# Mutating a nanobody against a PqqD family protein

The target is a PqqD family protein from Bacteroidota, possibly a single domain of it: MRILQNCKLRDIAGEKMLIVKSNGKLDFTKVVLMNSSAQLLYNELKDKSFTSADAAALLVNSYGIDAADAVRDSSNWLESMTKAGLITE

The starting nanobody, numbered sequentially along its chain, is: QVQLVESGGGLVQAGGSLRLSCAASGSTISNLITGWYRQAPGKQRDFLAVIFLSGSTYYADSVKGRFTISRDNAKNTAYLQMNSLKVEDTAVYYCAARGYDGVFEAYWGQGTQVTVSS

The two are predicted to dock like this:
């Protein structure tokens, strides 16, 4: 899968988010909220072809968390990205 | 299923104030990113204000300092306080909300008319 480039990472009022580009107008119904692990995943994967296993491995390698937690957290993030229309196969 | 119902629209003189309400049901307002938008005749819908789960707020430049978004979790309601109203503020006003939990379903209210007369 790949991350589509039709979005911008922004910091708005202390909230980190990906905003889907939409005719130069803001629409907060079309954002992905980005905690620190989501920001890591986005920054590392945004210009690569990757699998769900690659995303989980990034969380394990960067944070030393349990593999089951990494799979859960990366899968939740990928679901959010897919529902926002930001993932292609 | 989340439902949003706007109220508080009407006719107001320029320089006046109006408070819009957005009553939520089917979910707790504190779990939603809630915002206000407006659409004037013949124009695209414009963003006005948003309140995040943290309570942090953000405003469009056109309304900053005049409009205030807030919420009352006990009443499950978001508000838009509009002060120093101008004829240019005449529009249909909408609230919209979405969750944080990986669900991208946005919920929109029906809209409420605000008319500012000179």
């Amino acid at each position: 899968m790949r991350i589509l480039q039709n979005c911008k990472l922004r910091d708005i009022a202390g909230e980190k988010m990906l905003i889907v580009k939409s005719n130069g107008k803001l629409d907060f119904t079309k954002v992905v909220l980005m905690n620190s692990s989501a920001q890591l995943l986005y920054n590392e994967l945004k210009d690569k072809s990757f699998t769900s296993a690659d995303a989980a491995a990034l969380l394990v390698n960067s944070y030393g968390i349990d593999a089951a937690d990494a799979v859960r957290d990366s899968s939740n993030w990928l679901e959010s990205m897919t529902k926002a229309g930001l993932i292609t196969e | 299923q989340v439902q949003l119902v706007e109220s508080g629209g009407g006719l107001v003189q320029a320089g006046g104030s109006l408070r819009l309400s957005c009553a939520a049901s089917g979910s707790t307002i504190s779990n939603l990113i809630t915002g206000w938008y407006r659409q004037a005749p013949g124009k695209q819908r414009d963003f006005l204000a948003v309140i995040f789960l943290s309570g942090s707020t953000y405003y469009a430049d056109s309304v900053k300092g005049r409009f205030t978004i807030s919420r009352d979790n006990a009443k499950n309601t978001a508000y838009l306080q509009m002060n120093s109203l101008k004829v240019e503020d005449t529009a249909v006003y909408y609230c919209a909300a979405r969750g944080y939990d990986g669900v991208f379903e946005a919920y929109w209210g029906q809209g409420t008319q605000v008319t500012v007369s000179s």

Every structure and binding effect below is computed, reflecting how a prediction rates the interface, and none is measured.

Step 1. A106N is predicted to bind more weakly than the starting design, which stays the template. In the nanobody's CDR3, A106 rests against target T29. The mutant cannot be placed reliably on the target, so its contacts are unknown, but a larger, polar side chain may fit poorly where a methyl group sat.

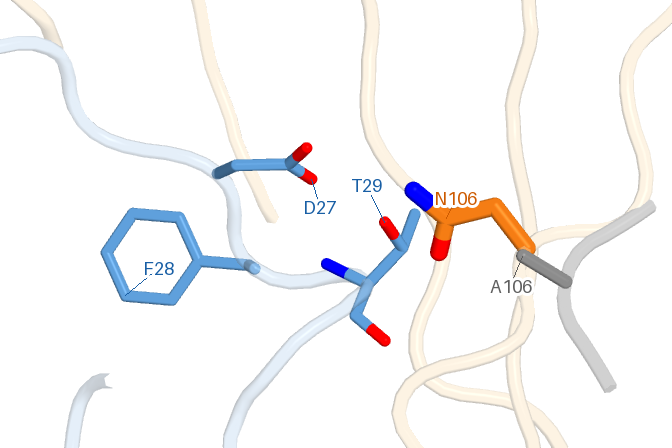
A106N near target D27, F28 and T29, with the variant laid onto the earlier pose; in the close-ups, old side chains are gray, new ones orange and target residues blue. These views use one predicted model apiece and draw its polar contacts as dashes; a bond that most other predictions lack is treated as absent in the text.

Step 2. With T57A/F104L, computed binding goes down. The nanobody's T57, in CDR2, only grazes target A13, whereas its F104, in CDR3, lies against V31, V32, K83 and A84. Leucine may cover that patch less well, but no dependable pose emerges and the mutations are not tested separately.

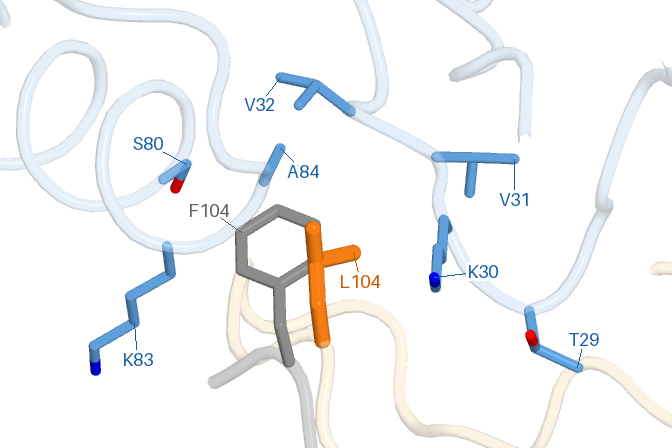
F104L beside target T29 to V32, S80, K83 and A84.

Step 3. Y58M ranks worse. In CDR2, Y58 presses against target I12 and F28, and with methionine the binding mode becomes uncertain. Both side chains can make nonpolar contacts, so the flat, rigid ring is probably what suits this surface.

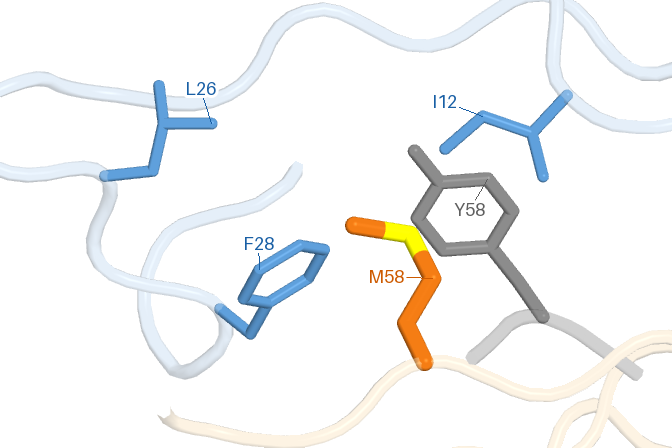
Y58M with target I12, L26 and F28.

Step 4. R98H/G102Q comes out behind in the prediction. In CDR3, R98 leans on target T29 and hydrogen-bonds to the V31 backbone, while G102 just brushes target S80. Histidine may be too short to make arginine's bond, although the uncertain pose leaves glutamine's part open.

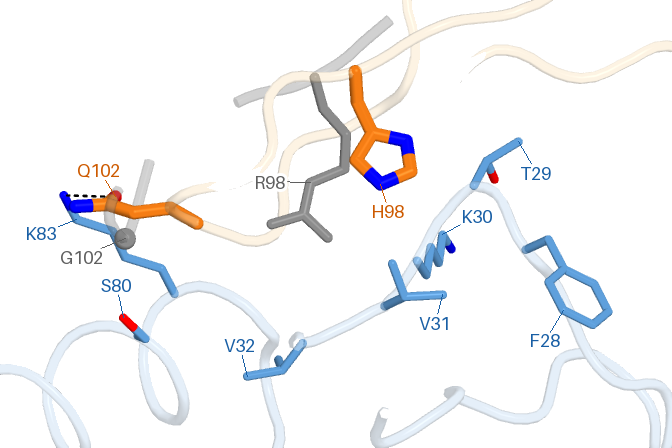
R98H/G102Q with target F28 to V32, S80 and K83.

Step 5. Predicted binding is reduced for R98F/F104D. Phenylalanine's side chain cannot donate R98's hydrogen bond to target V31, and aspartate puts a charge where F104 met the nonpolar V31, V32 and A84 of the target. Either could be costly, and the model finds no convincing arrangement.

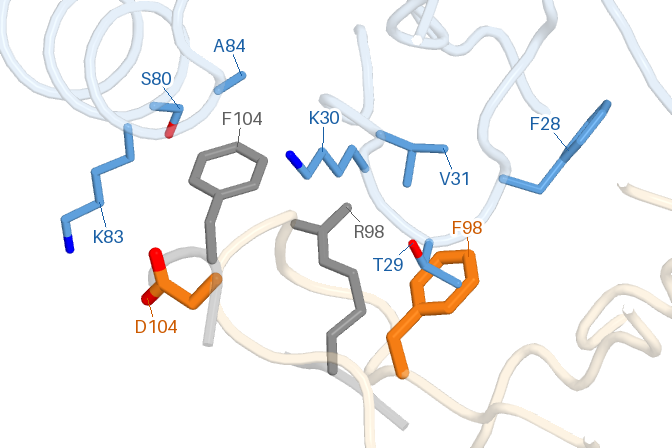
R98F/F104D with target F28 to V31, S80, K83 and A84.

Step 6. T57I/F104Y is predicted to bind more tightly and becomes the template. The nanobody's I57 grazes target A13 just as threonine did. Its Y104 keeps contact with target K83 and A84 but leaves V31 and V32. These contacts do not explain the gain, and neither mutation can take the credit alone.

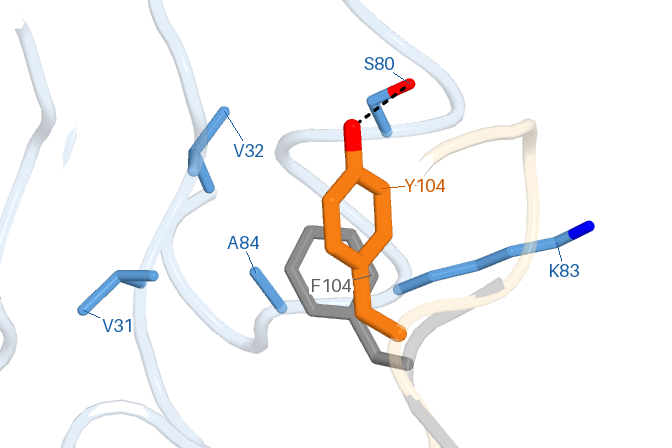
F104Y beside target V31, V32, S80, K83 and A84.

Step 7. Y100R/Y104N ranks far worse. Both CDR3 tyrosines touch the target in the template, Y100 at L33 and Y104 at K83 and A84. The mutations exchange their rings for a flexible, charged side chain and a small, polar one, and no trustworthy pose results.

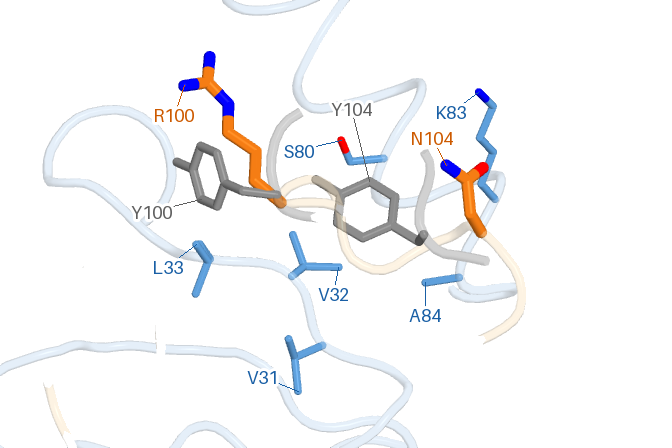
Y100R/Y104N with target V31, V32, L33, S80, K83 and A84.

Step 8. With Y100R alone, computed binding goes down sharply. The pose is again unresolved, so this mutation is enough to produce a drop like that of step 7. In this template, the loop may depend on the Y100 ring lying against target L33.

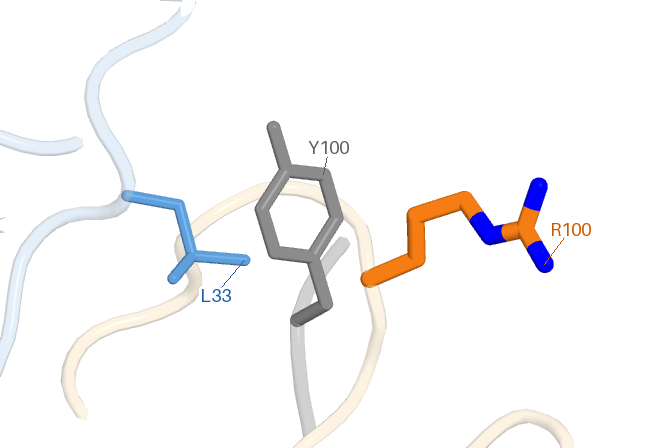
Y100R next to target L33.

Step 9. G102A comes out far ahead in the prediction and is carried forward. In the template G102 skims target K83, and alanine has no lasting target contact at all. Elsewhere, the nanobody's framework Y37 gains contact with target D27, R98 bonds to the F28 backbone, and Y100 bonds to the N35 backbone. R98 stops leaning on target V31 but keeps its hydrogen bond there. Alanine allows fewer backbone conformations than glycine, so it plausibly helps by steadying CDR3 in a shape that fits.

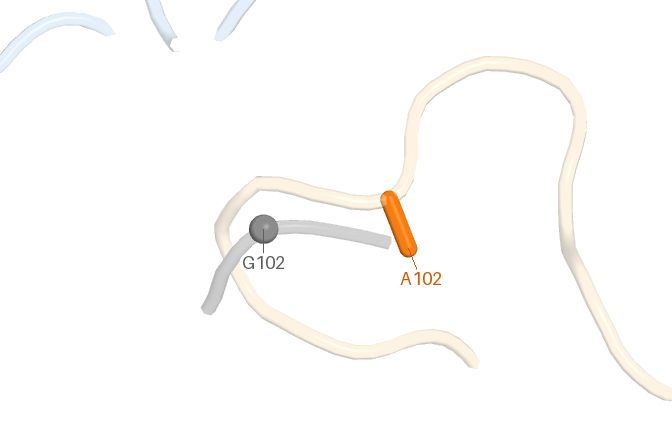
G102A, with the old binder laid onto the new pose and no target residue close enough to draw.

Step 10. L53D is predicted to bind much more weakly. The CDR2 leucine has no persistent target contact, but aspartate brings a negative charge close to target E15, and the nanobody's V103 loses contact with target V31. Repulsion is the likely cause: a position can matter through its charge without touching the target.

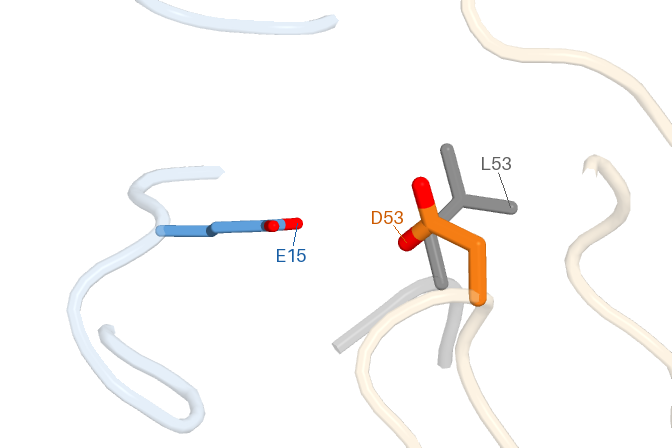
L53D near target E15, with the old binder laid onto the new pose.

Step 11. Predicted binding is greatly reduced for G99Y/Y104N. In this template, Y104 shares a backbone hydrogen bond with target T29 and lies against K30, K83 and A84, while G99 makes no regular target contact. A bulky ring in place of glycine could distort CDR3, but without a reliable pose or separate mutants the cause stays open.

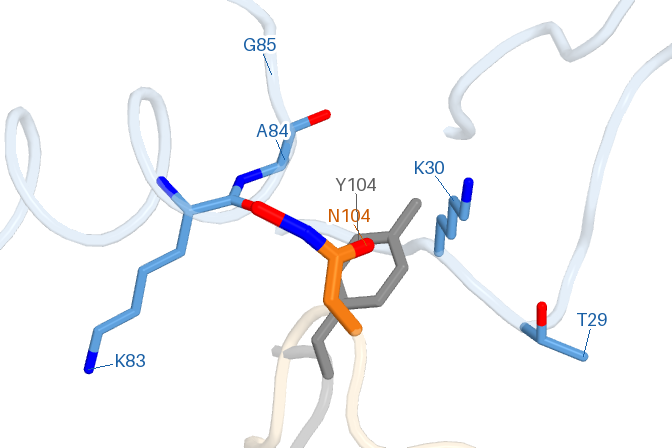
Y104N beside target T29, K30, K83, A84 and G85.

Step 12. F52Y ranks far worse. In CDR2, F52 sits against target E15, M17 and F28. Tyrosine keeps M17 and F28, trades E15 for I12 and V31, and hydrogen-bonds to the F28 backbone as the whole pose shifts. The nanobody's S56 and Y58 gain bonds to target E15 and R10, but its I33 moves from target L33 to T29, and its Y37 loses both D27 and the F28 backbone. The added hydroxyl seems to be accommodated at the expense of the wider fit.

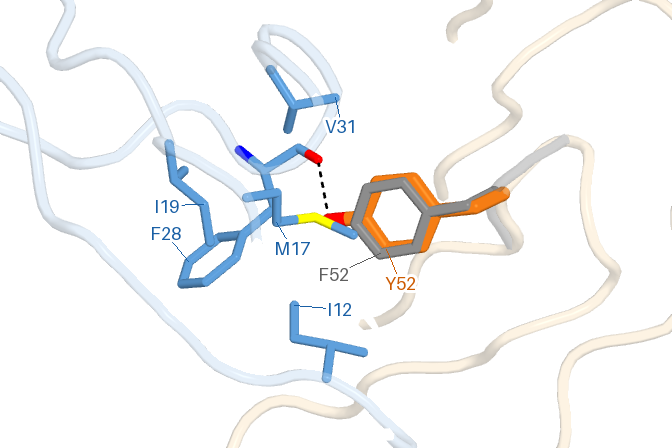
F52Y with target I12, M17, I19, F28 and V31, the old binder laid onto the new pose.

Step 13. F52H/R98S comes out far behind in the prediction. Histidine puts a smaller, polar ring against target M17 and F28, and serine is probably too short for R98's bonds to the target's F28 and V31 backbone. The complex is not modelled with confidence, and either mutation could be responsible.

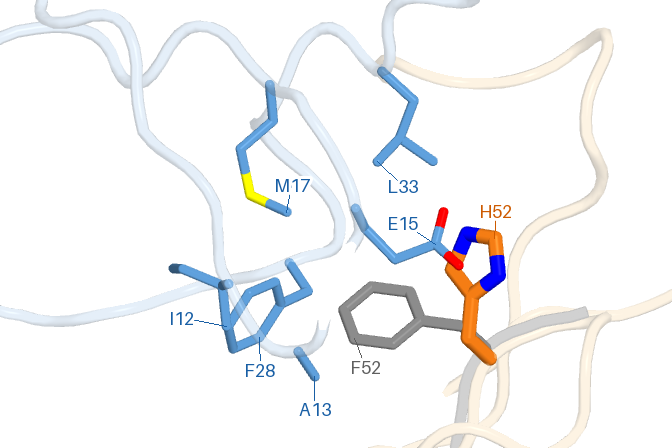
F52H with target I12, A13, E15, M17, F28 and L33, the variant laid onto the earlier pose.

Step 14. T28P leaves predicted binding essentially unchanged, and the template keeps threonine. Neither residue at this CDR1 position holds a contact with the target. The nanobody's V103 picks up target V32 and A84, with no evident benefit.

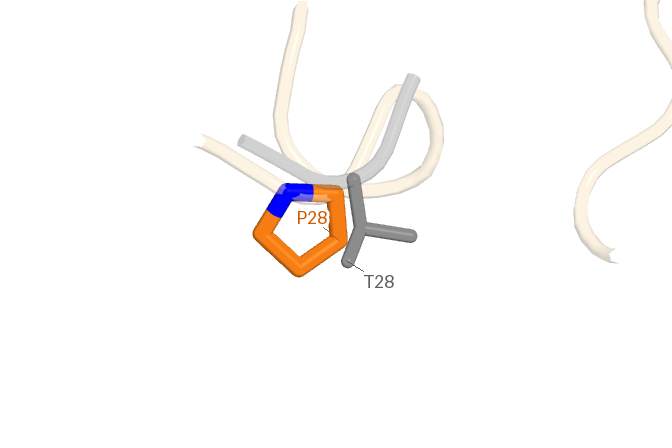
T28P, with no target residue close enough to draw.

Step 15. With Y100R/Y104N, computed binding goes up, and this design becomes the template. The nanobody's R100 keeps the contact with target L33 but loses tyrosine's bond to N35. Its N104 retains the T29 backbone bond and the K30 contact, and replaces the ring's contacts with target K83 and A84 by a hydrogen bond to the K83 backbone. Its V103 now reaches target V32 and A84, and R98 adds a bond to the T29 backbone. The same pair ranks far worse in step 7, where the only difference is glycine at position 102. Perhaps a loop steadied by A102 no longer needs the rings to hold its shape.

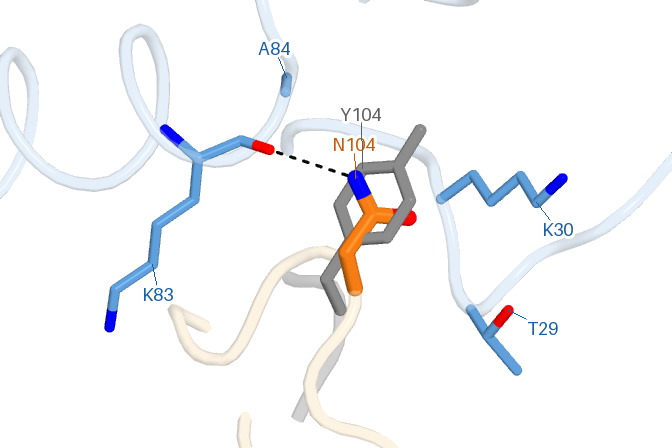
Y104N beside target T29, K30, K83 and A84.

Step 16. G99Y/E105K is predicted to bind far more weakly. In CDR3, E105 lies against target K83 and forms a salt bridge with it, so lysine would turn attraction into repulsion. No firm pose confirms this, and G99Y, also present in the drop at step 11, may contribute.

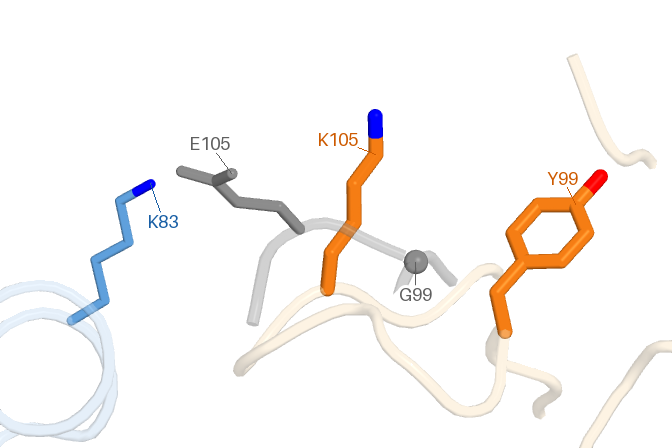
G99Y/E105K with target K83.

The best design is the template from step 15. It carries T57I/Y100R/A102 in place of the starting T57/Y100/G102, along with F104N, has a confidently modelled interface, and ranks far better than the start.

Its sequence is: QVQLVESGGGLVQAGGSLRLSCAASGSTISNLITGWYRQAPGKQRDFLAVIFLSGSIYYADSVKGRFTISRDNAKNTAYLQMNSLKVEDTAVYYCAARGRDAVNEAYWGQGTQVTVSS

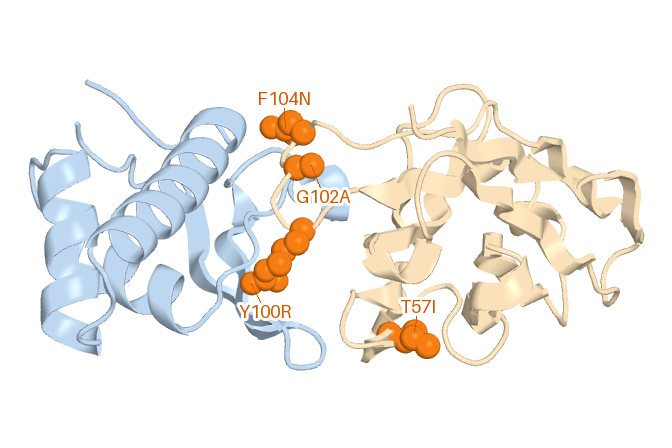
The final complex, with the target pale blue, the binder pale orange and the side chains that differ from the start as orange spheres.

The predictions favor a nonpolar, largely aromatic surface around target F28, supplied by the nanobody's F47, V50, F52 and Y58. Phenylalanine is preferred to tyrosine at 52, and tyrosine to methionine at 58. Around this core, the nanobody's Y37 bonds to the target's F28 backbone, S54 and S56 bond to E15 and the A13 backbone, and I33 meets L33. Its W108 and small A106 rest on target T29.

In CDR3, the predictions favor arginine at 98, long enough to reach the target backbone at F28, T29 and V31, though it is only ever replaced alongside another mutation. Alanine at 102 gives the clearest single gain. With it in place, R100 against target L33 and N104 against the K83 backbone are favored as a pair, and the nanobody's nonpolar V103 covers target V32 and A84.

The modelled charges are complementary, with the nanobody's D46 and E105 facing target K25 and K83. The predictions argue against a negative charge near target E15, a polar ring at nanobody position 52, and arginine at 100 while 102 is still glycine. More tentatively, they disfavor lysine at 105 and a bulky residue at 99.